# Side-chain replacements in a minibinder against a Bacillus cereus protein

A phenylalanine on one of the target's helices stands out at this site, where it forms a hydrophobic patch with neighboring aromatic and aliphatic residues. Nearby lie a polar strand and a second helix that mixes leucines with glutamates. The target is Group-specific protein from Bacillus cereus, or possibly one domain of it, and the binder is a 65-residue minibinder. Every structure and binding effect described here comes from computation, not measurement.

Target sequence: MNKYIKVAVAYKFKPEGEVYKQAHYREVTPEEHFNTVKIDTFHMFSNLFDKLVYLEGVNVTEVSELEYRGGRAEEEAELRFLQQITLDGCVS

Starting design: MLPGETEEEQRRREIKFHLLLRMFQILMGKLEYLKRNPSEGSEREMREARRMIERILRKIAELMQ

Backbone model:
């Protein structure tokens, strides 16, 4: 049986600066260990965002299918909004 | 902080990165979902998501100037 998870990241722009947080939802197979998700997240940040942010931590928790579906729906709506304000160059 | 950058300029850059990172993570999750749940149109949606991810990463690289 697949599981549903919430992956929360904490990062900062300066070694002693404010901590910023955000989270997203994923579906994983029973064979996927939560620690692997954490390790993969640290590797991704290091490979893509080195020197821009410092990844403070990754927290992975299991959530219900209902929370997952609601979270994914909210993510889709948010994506449409964010695309307009960041990629289309509109700033109001 | 970039050379010559004011605190306000740095804050705006940090906010932009936060928003771009948010989009990036959402799109990576969408790609994973589409790979796991193939259907009619999934290939097109995956291509569109990958193109958007590429745009986002270019914008992030610009912030790292």

The binder's first helix makes most of the contacts, running from target Phe13 past Phe49 and Leu79 to Arg26. Its second helix rests on target Phe49, Leu52, Gln83 and Leu87. Each variant is made from, and compared with, the best design so far. Replacements are always in the binder, and the target's residues are labeled as such.

## Leu21 to Gln and Lys30 to Tyr

Leu21 lies against target Tyr11, Gln22, Phe45 and Phe49, while Lys30 forms a salt bridge with target Glu76. With both replaced, the variant scores about level with the starting design, which stays in place. The binder adopts another pose, with Gln21 on target Leu82 and Tyr30 lacking a steady partner. The tie therefore says little about whether the original pose tolerates either replacement.

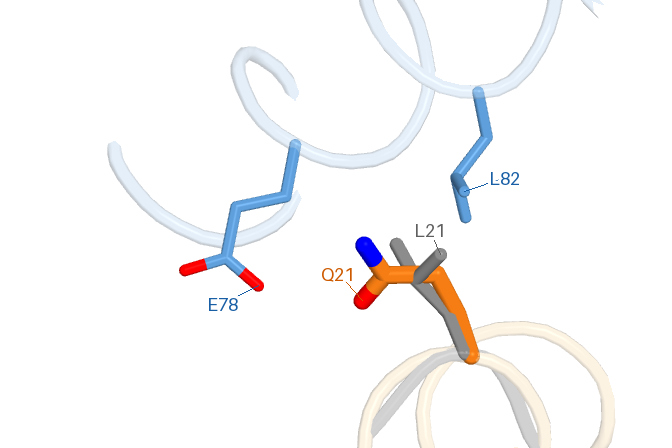
Leu21 to Gln near target Glu78 and Leu82, with the old binder laid onto the new pose, the old side chain in gray, the new one in orange and target residues in blue. Only one of the repeated predictions is pictured each time, with dashes for its possible hydrogen bonds; some don't hold up in repeat predictions, and the text doesn't count them.

## Arg22 to Trp, Ile26 to Lys and Arg36 to Phe

Arg22 pairs with target Glu78, hydrogen-bonds to the backbone of target Ala23 and lies along target Gln22 and Leu82. Ile26 touches target Glu75, Glu78 and Leu79, and Arg36 meets target Glu27 and Glu32. This combination is a far poorer predicted binder and is dropped.

Trp22 and Phe36 both find surfaces to rest on, but neither can form a salt bridge. Lys26 reaches the backbone of target Ala23 and leaves target Leu79. Lost charge pairing and lost hydrophobic contact may both contribute.

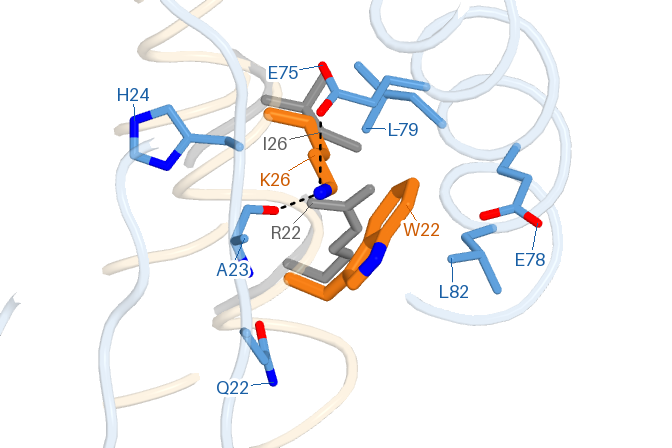
Arg22 to Trp and Ile26 to Lys, with target Gln22, Ala23, Glu75, Glu78 and Leu79.

## Ile26 to Glu

Ile26, which sits against target Glu75, Glu78 and Leu79, is replaced alone. The change is expected to reduce affinity sharply and is not kept. Glu26 gains a salt bridge with target Arg72, but it comes close to the like charge of target Glu75 and no longer covers target Leu79. Binder Lys30 also loses its salt bridge. A carboxylate probably fits badly on such an acidic stretch, even with an arginine in reach.

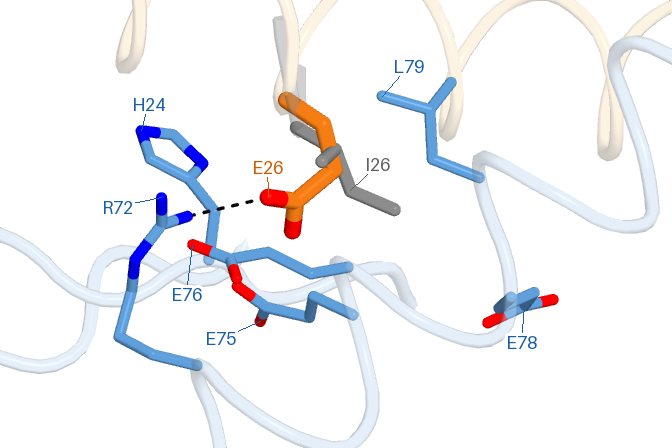
Ile26 to Glu among target Arg72, Glu75, Glu76, Glu78 and Leu79.

## Gln10 to Lys

Gln10, early in the first helix, only grazes target Lys14. Predicted affinity is essentially unchanged with lysine here, so the starting design remains. The two positive charges sit close together, but flexible side chains at the rim can probably leave much of that repulsion to be screened by water.

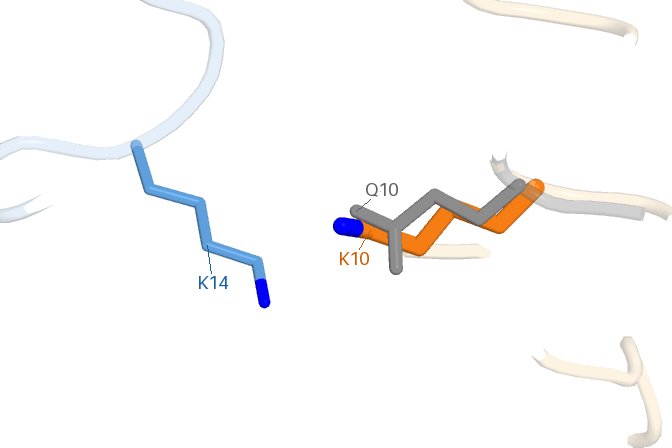
Gln10 to Lys beside target Lys14.

## Arg22 to His

Arg22 spans the target's strand and helix, bonding to target Ala23 and Glu78. The histidine variant scores above the starting design and becomes the best design so far.

His22 hydrogen-bonds to target Glu78, and it makes a backbone hydrogen bond with target Gln22. Binder His18 gains contact with target Tyr20, and binder Lys16 and Leu20 with target Thr86. The shorter side chain may let the helix settle differently while still giving the glutamate a partner.

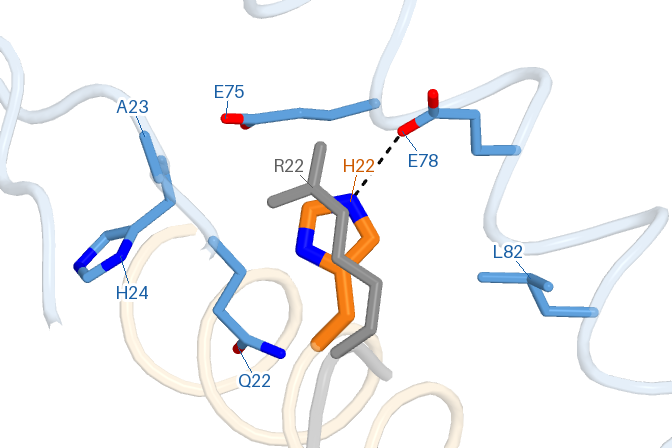
Arg22 to His, with target Gln22, Ala23, His24 and Glu78.

## Tyr33 to Phe and Asn37 to His

Tyr33 brushes target Tyr68 and Arg72, and Asn37, in the loop after the first helix, has no steady contact. Together the replacements are expected to enhance affinity, and both are carried forward. Phe33 rests on target Arg72, and His37 hydrogen-bonds to target Glu27. An aromatic face suits an arginine, and an imidazole can donate to a carboxylate, so either could account for the gain.

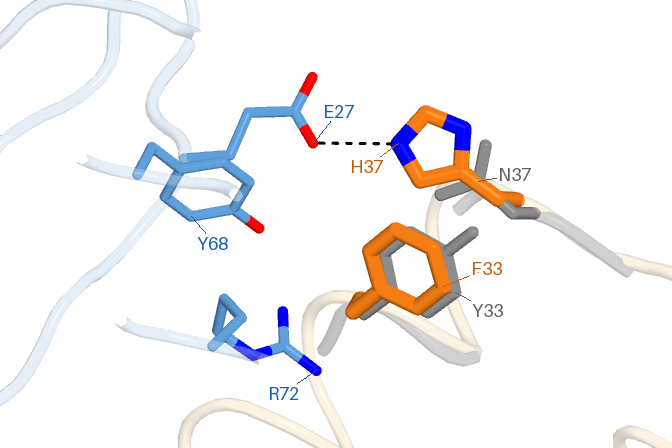
Tyr33 to Phe and Asn37 to His, with target Glu27, Tyr68 and Arg72.

## Leu19 to Asn and His22 to Arg

Leu19 covers target Leu82 and Thr86, while His22 bonds to target Gln22 and Glu78. The variant is expected to be a weaker binder than the best design so far and is set aside. Arg22 recovers its salt bridge, but Asn19 touches only target Leu82, and binder Glu14 and His18 lose target Tyr20. A polar amide on a leucine is a plausible cost, as is undoing the earlier histidine replacement.

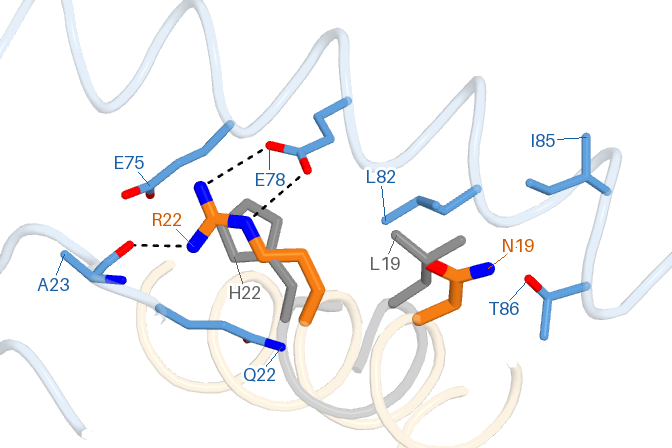
His22 to Arg and Leu19 to Asn, with target Gln22, Glu78, Leu82 and Thr86.

## Gln10 to Arg, Phe17 to Leu and His22 to Arg

Gln10 barely reaches target Lys14, Phe17 contacts target Tyr11, Phe13, Phe49 and Val53, and His22 bonds to target Gln22 and Glu78. The variant scores neither clearly above nor below the best design so far, and is not adopted. Arg10 sits near the like charge of target Lys14, Leu17 keeps only target Phe13, and Arg22 pairs with target Glu78. Position 17 may tolerate a smaller hydrophobe, although opposing effects could be cancelling.

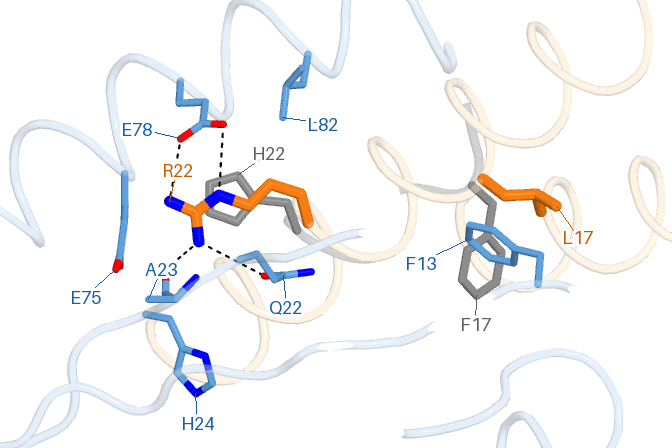
His22 to Arg and Phe17 to Leu, with target Phe13, Gln22, Ala23 and Glu78.

## Leu27 to Phe, Arg55 to Tyr and Ile60 to Val

Leu27 touches target Leu79. On the second helix, Arg55 lies on target Leu87 and pairs with target Asp88, and Ile60 meets target Phe49. The variant scores far below the best design so far and is discarded.

Phe27 and Val60 keep the same partners, but Tyr55 moves to target Cys90 and the salt bridge disappears. The pose shifts, and binder Arg11 loses its pairing with target Glu18. Altered side-chain sizes and the missing charge may together unseat the helices.

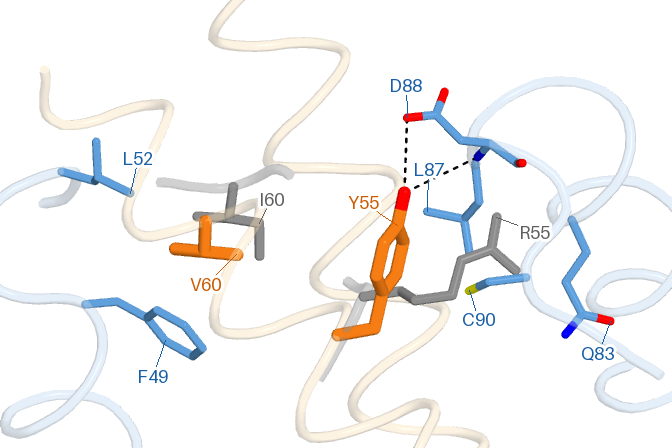
Arg55 to Tyr and Ile60 to Val, with target Phe49, Leu87, Asp88 and Cys90.

## His22 to Met and Leu57 to Ala

His22 bonds to target Gln22 and Glu78, and Leu57 rests on target Phe49. A large drop in affinity is expected, so neither replacement is kept. The binder docks differently, with Met22 against target Val9, Phe45 and the strand from Gln22 to His24, and Ala57 only skimming target Thr86. Removing both a polar anchor and a hydrophobic contact probably leaves less to hold the earlier pose.

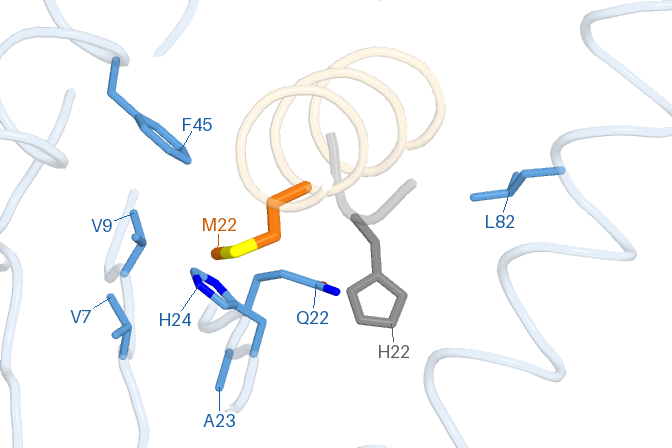
His22 to Met among target Val9, Gln22, Ala23, His24 and Phe45.

## Glu14 to Trp, Met23 to Gln and Ile60 to Met

Glu14 touches target Phe13 and hydrogen-bonds to target Tyr20. Met23 nestles among target Leu79, Leu82, Gln83, Thr86 and Leu87, and Ile60 meets target Phe49. The result is expected to be a much weaker binder and is dropped.

In a changed pose, Trp14 grazes target Leu79, Gln23 faces target Phe45, Leu48 and Phe49, and Met60 lies on target Leu82. A polar residue in place of the well-surrounded methionine is a likely cause, though it is not tested alone.

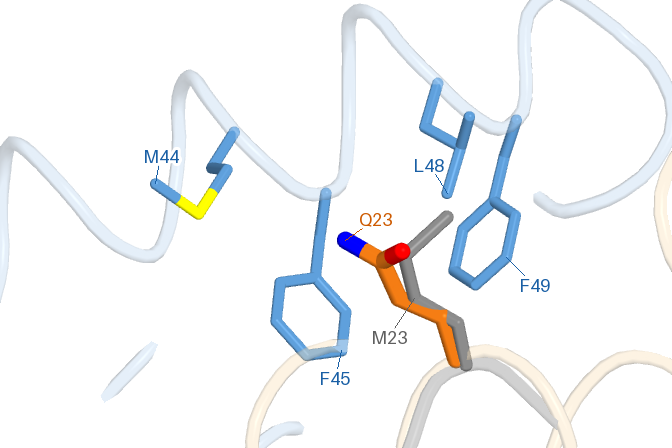
Met23 to Gln with target Met44, Phe45, Leu48 and Phe49, the old binder laid onto the new pose.

## Ile26 to Phe

In the best design so far, Ile26 rests on target Glu75. Phenylalanine makes a far poorer predicted binder, and isoleucine stays. The ring actually reaches more of the target, including Arg72, Glu76 and Leu79, but binder His18 loses target Tyr20 and binder Met23 loses target Thr86. Its bulk may disturb the seating of the helix. Taken with the lysine and glutamate variants, this suggests a need for a compact, uncharged side chain.

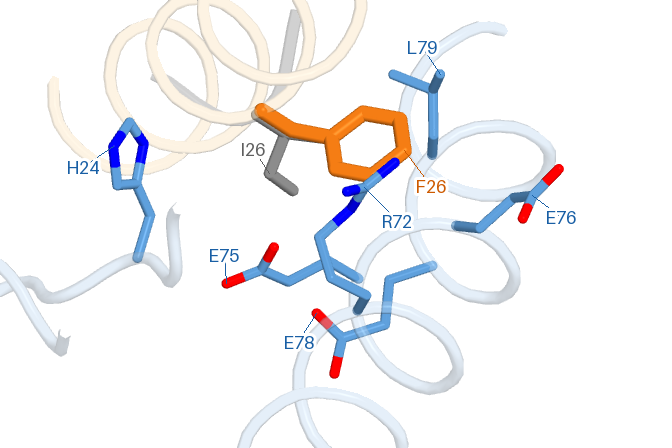
Ile26 to Phe, with target Arg72, Glu75, Glu76 and Leu79.

## Glu14 to Asp and Leu20 to His

Glu14 contacts target Phe13 and Tyr20, and Leu20 touches target Thr86. This pair scores below the best design so far and is not retained. The pose changes, with Asp14 pairing with target Arg72 and His20 finding no lasting contact. Aspartate may be too short for the original hydrogen bond, or histidine too polar to replace the leucine.

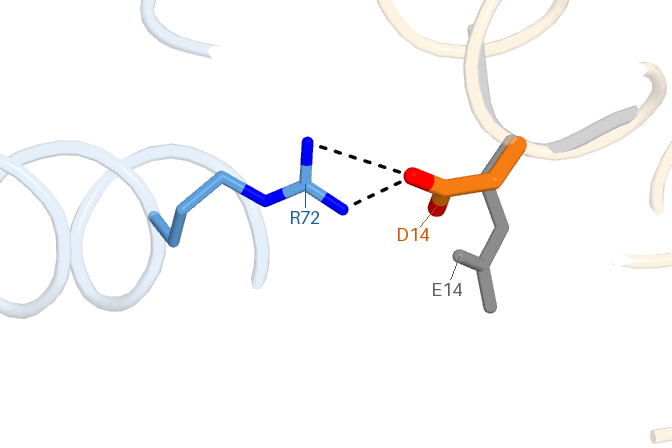
Glu14 to Asp beside target Arg72, with the old binder laid onto the new pose.

## Gln10 to Glu, His22 to Arg and Leu57 to Phe

Gln10 makes glancing contact with target Lys14, His22 bonds to target Gln22 and Glu78, and Leu57 lies on target Phe49. The variant is a better predicted binder and takes over as the best design so far.

Glu10 forms a salt bridge with target Lys14, Arg22 again links target Ala23 and Glu78, and Phe57 sets an aromatic ring against target Phe49. Arginine has returned before without a gain, which hints that the other replacements matter, but none is isolated here.

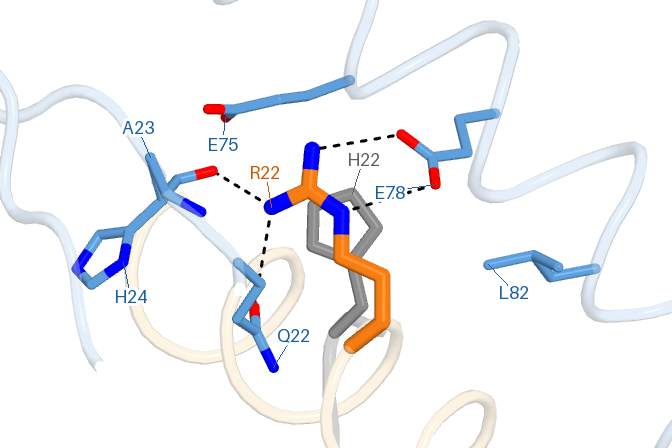
His22 to Arg, with target Gln22, Ala23, Glu78 and Leu82.

## Lys30 to Arg

Lys30 forms a salt bridge with target Glu76. Arginine is expected to leave affinity about where it is, so lysine is retained. Arg30 makes the same salt bridge, suggesting that either positive side chain serves.

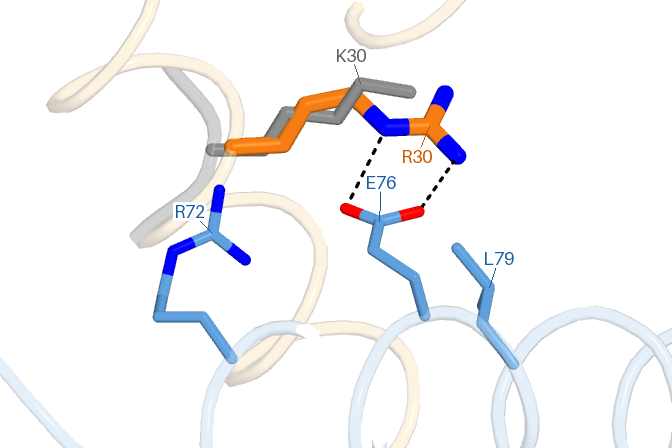
Lys30 to Arg near target Arg72, Glu76 and Leu79.

## Arg22 to Tyr and Phe24 to Ala

Arg22 engages target Gln22, Ala23, Glu78 and Leu82, while Phe24 covers target Met44, Leu48 and Phe49. These replacements are expected to reduce affinity and are not carried forward. The binder takes another pose, in which Tyr22 hydrogen-bonds to target Arg72 and Glu75 and Ala24 scarcely reaches target Leu82. The new bonds apparently do not make up for losing the salt bridge and the aromatic contact.

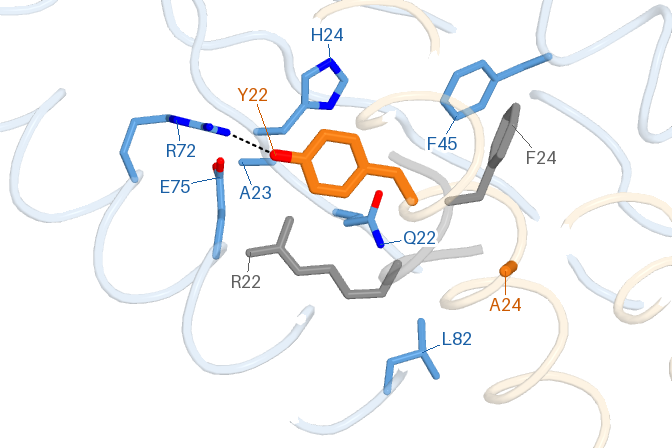
Arg22 to Tyr and Phe24 to Ala, with target Gln22, His24, Arg72, Glu75 and Leu82.

## The resulting design

The best design overall carries Gln10 to Glu, Tyr33 to Phe, Asn37 to His and Leu57 to Phe, with position 22 back at arginine. It is a far better predicted binder than the starting design, and its interface is modelled with confidence.

Final design: MLPGETEEEERRREIKFHLLLRMFQILMGKLEFLKRHPSEGSEREMREARRMIERIFRKIAELMQ

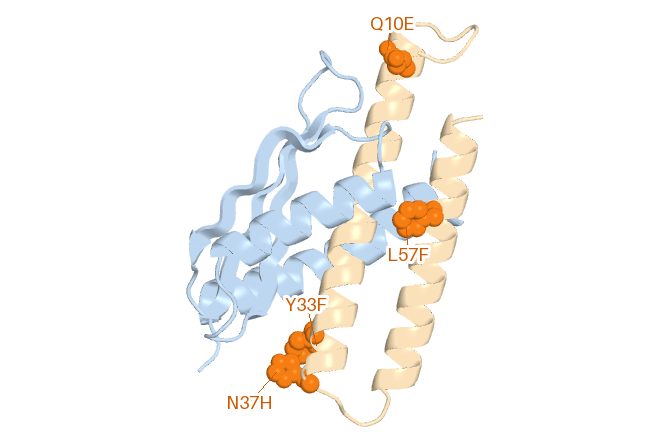
The whole final complex, with the target in pale blue, the binder in pale orange and side chains that differ from the start as orange spheres.

## What the target wants from a binder

The predictions favor a hydrophobic center. Binder Phe17, Leu21, Phe24 and Phe57 cover the patch around target Phe13 and Phe49, while Leu19, Met23 and Leu27 cover the helix bearing target Leu79 and Leu82. Variants that shrink these residues or make them polar generally fare worse, always alongside other replacements. Leu17 and Gln21 appear in ties, the latter in another pose.

Position 22 does best with histidine or arginine, either of which can bond to target Glu78. Tryptophan, methionine and tyrosine appear there only in poorer predicted binders. Position 26 gives the clearest guidance: isoleucine is favored, and glutamate or phenylalanine alone brings a large predicted loss.

Around the rim, the favored design sets Glu10 against target Lys14, Lys30 (or arginine) against target Glu76 and Arg55 against target Asp88. Glu14 bonds to target Tyr20, His37 bonds to target Glu27, and Phe33 lies on target Arg72. The predictions argue against adding bulk or negative charge beside target Glu75, and against trading central packing for new contacts at the edge.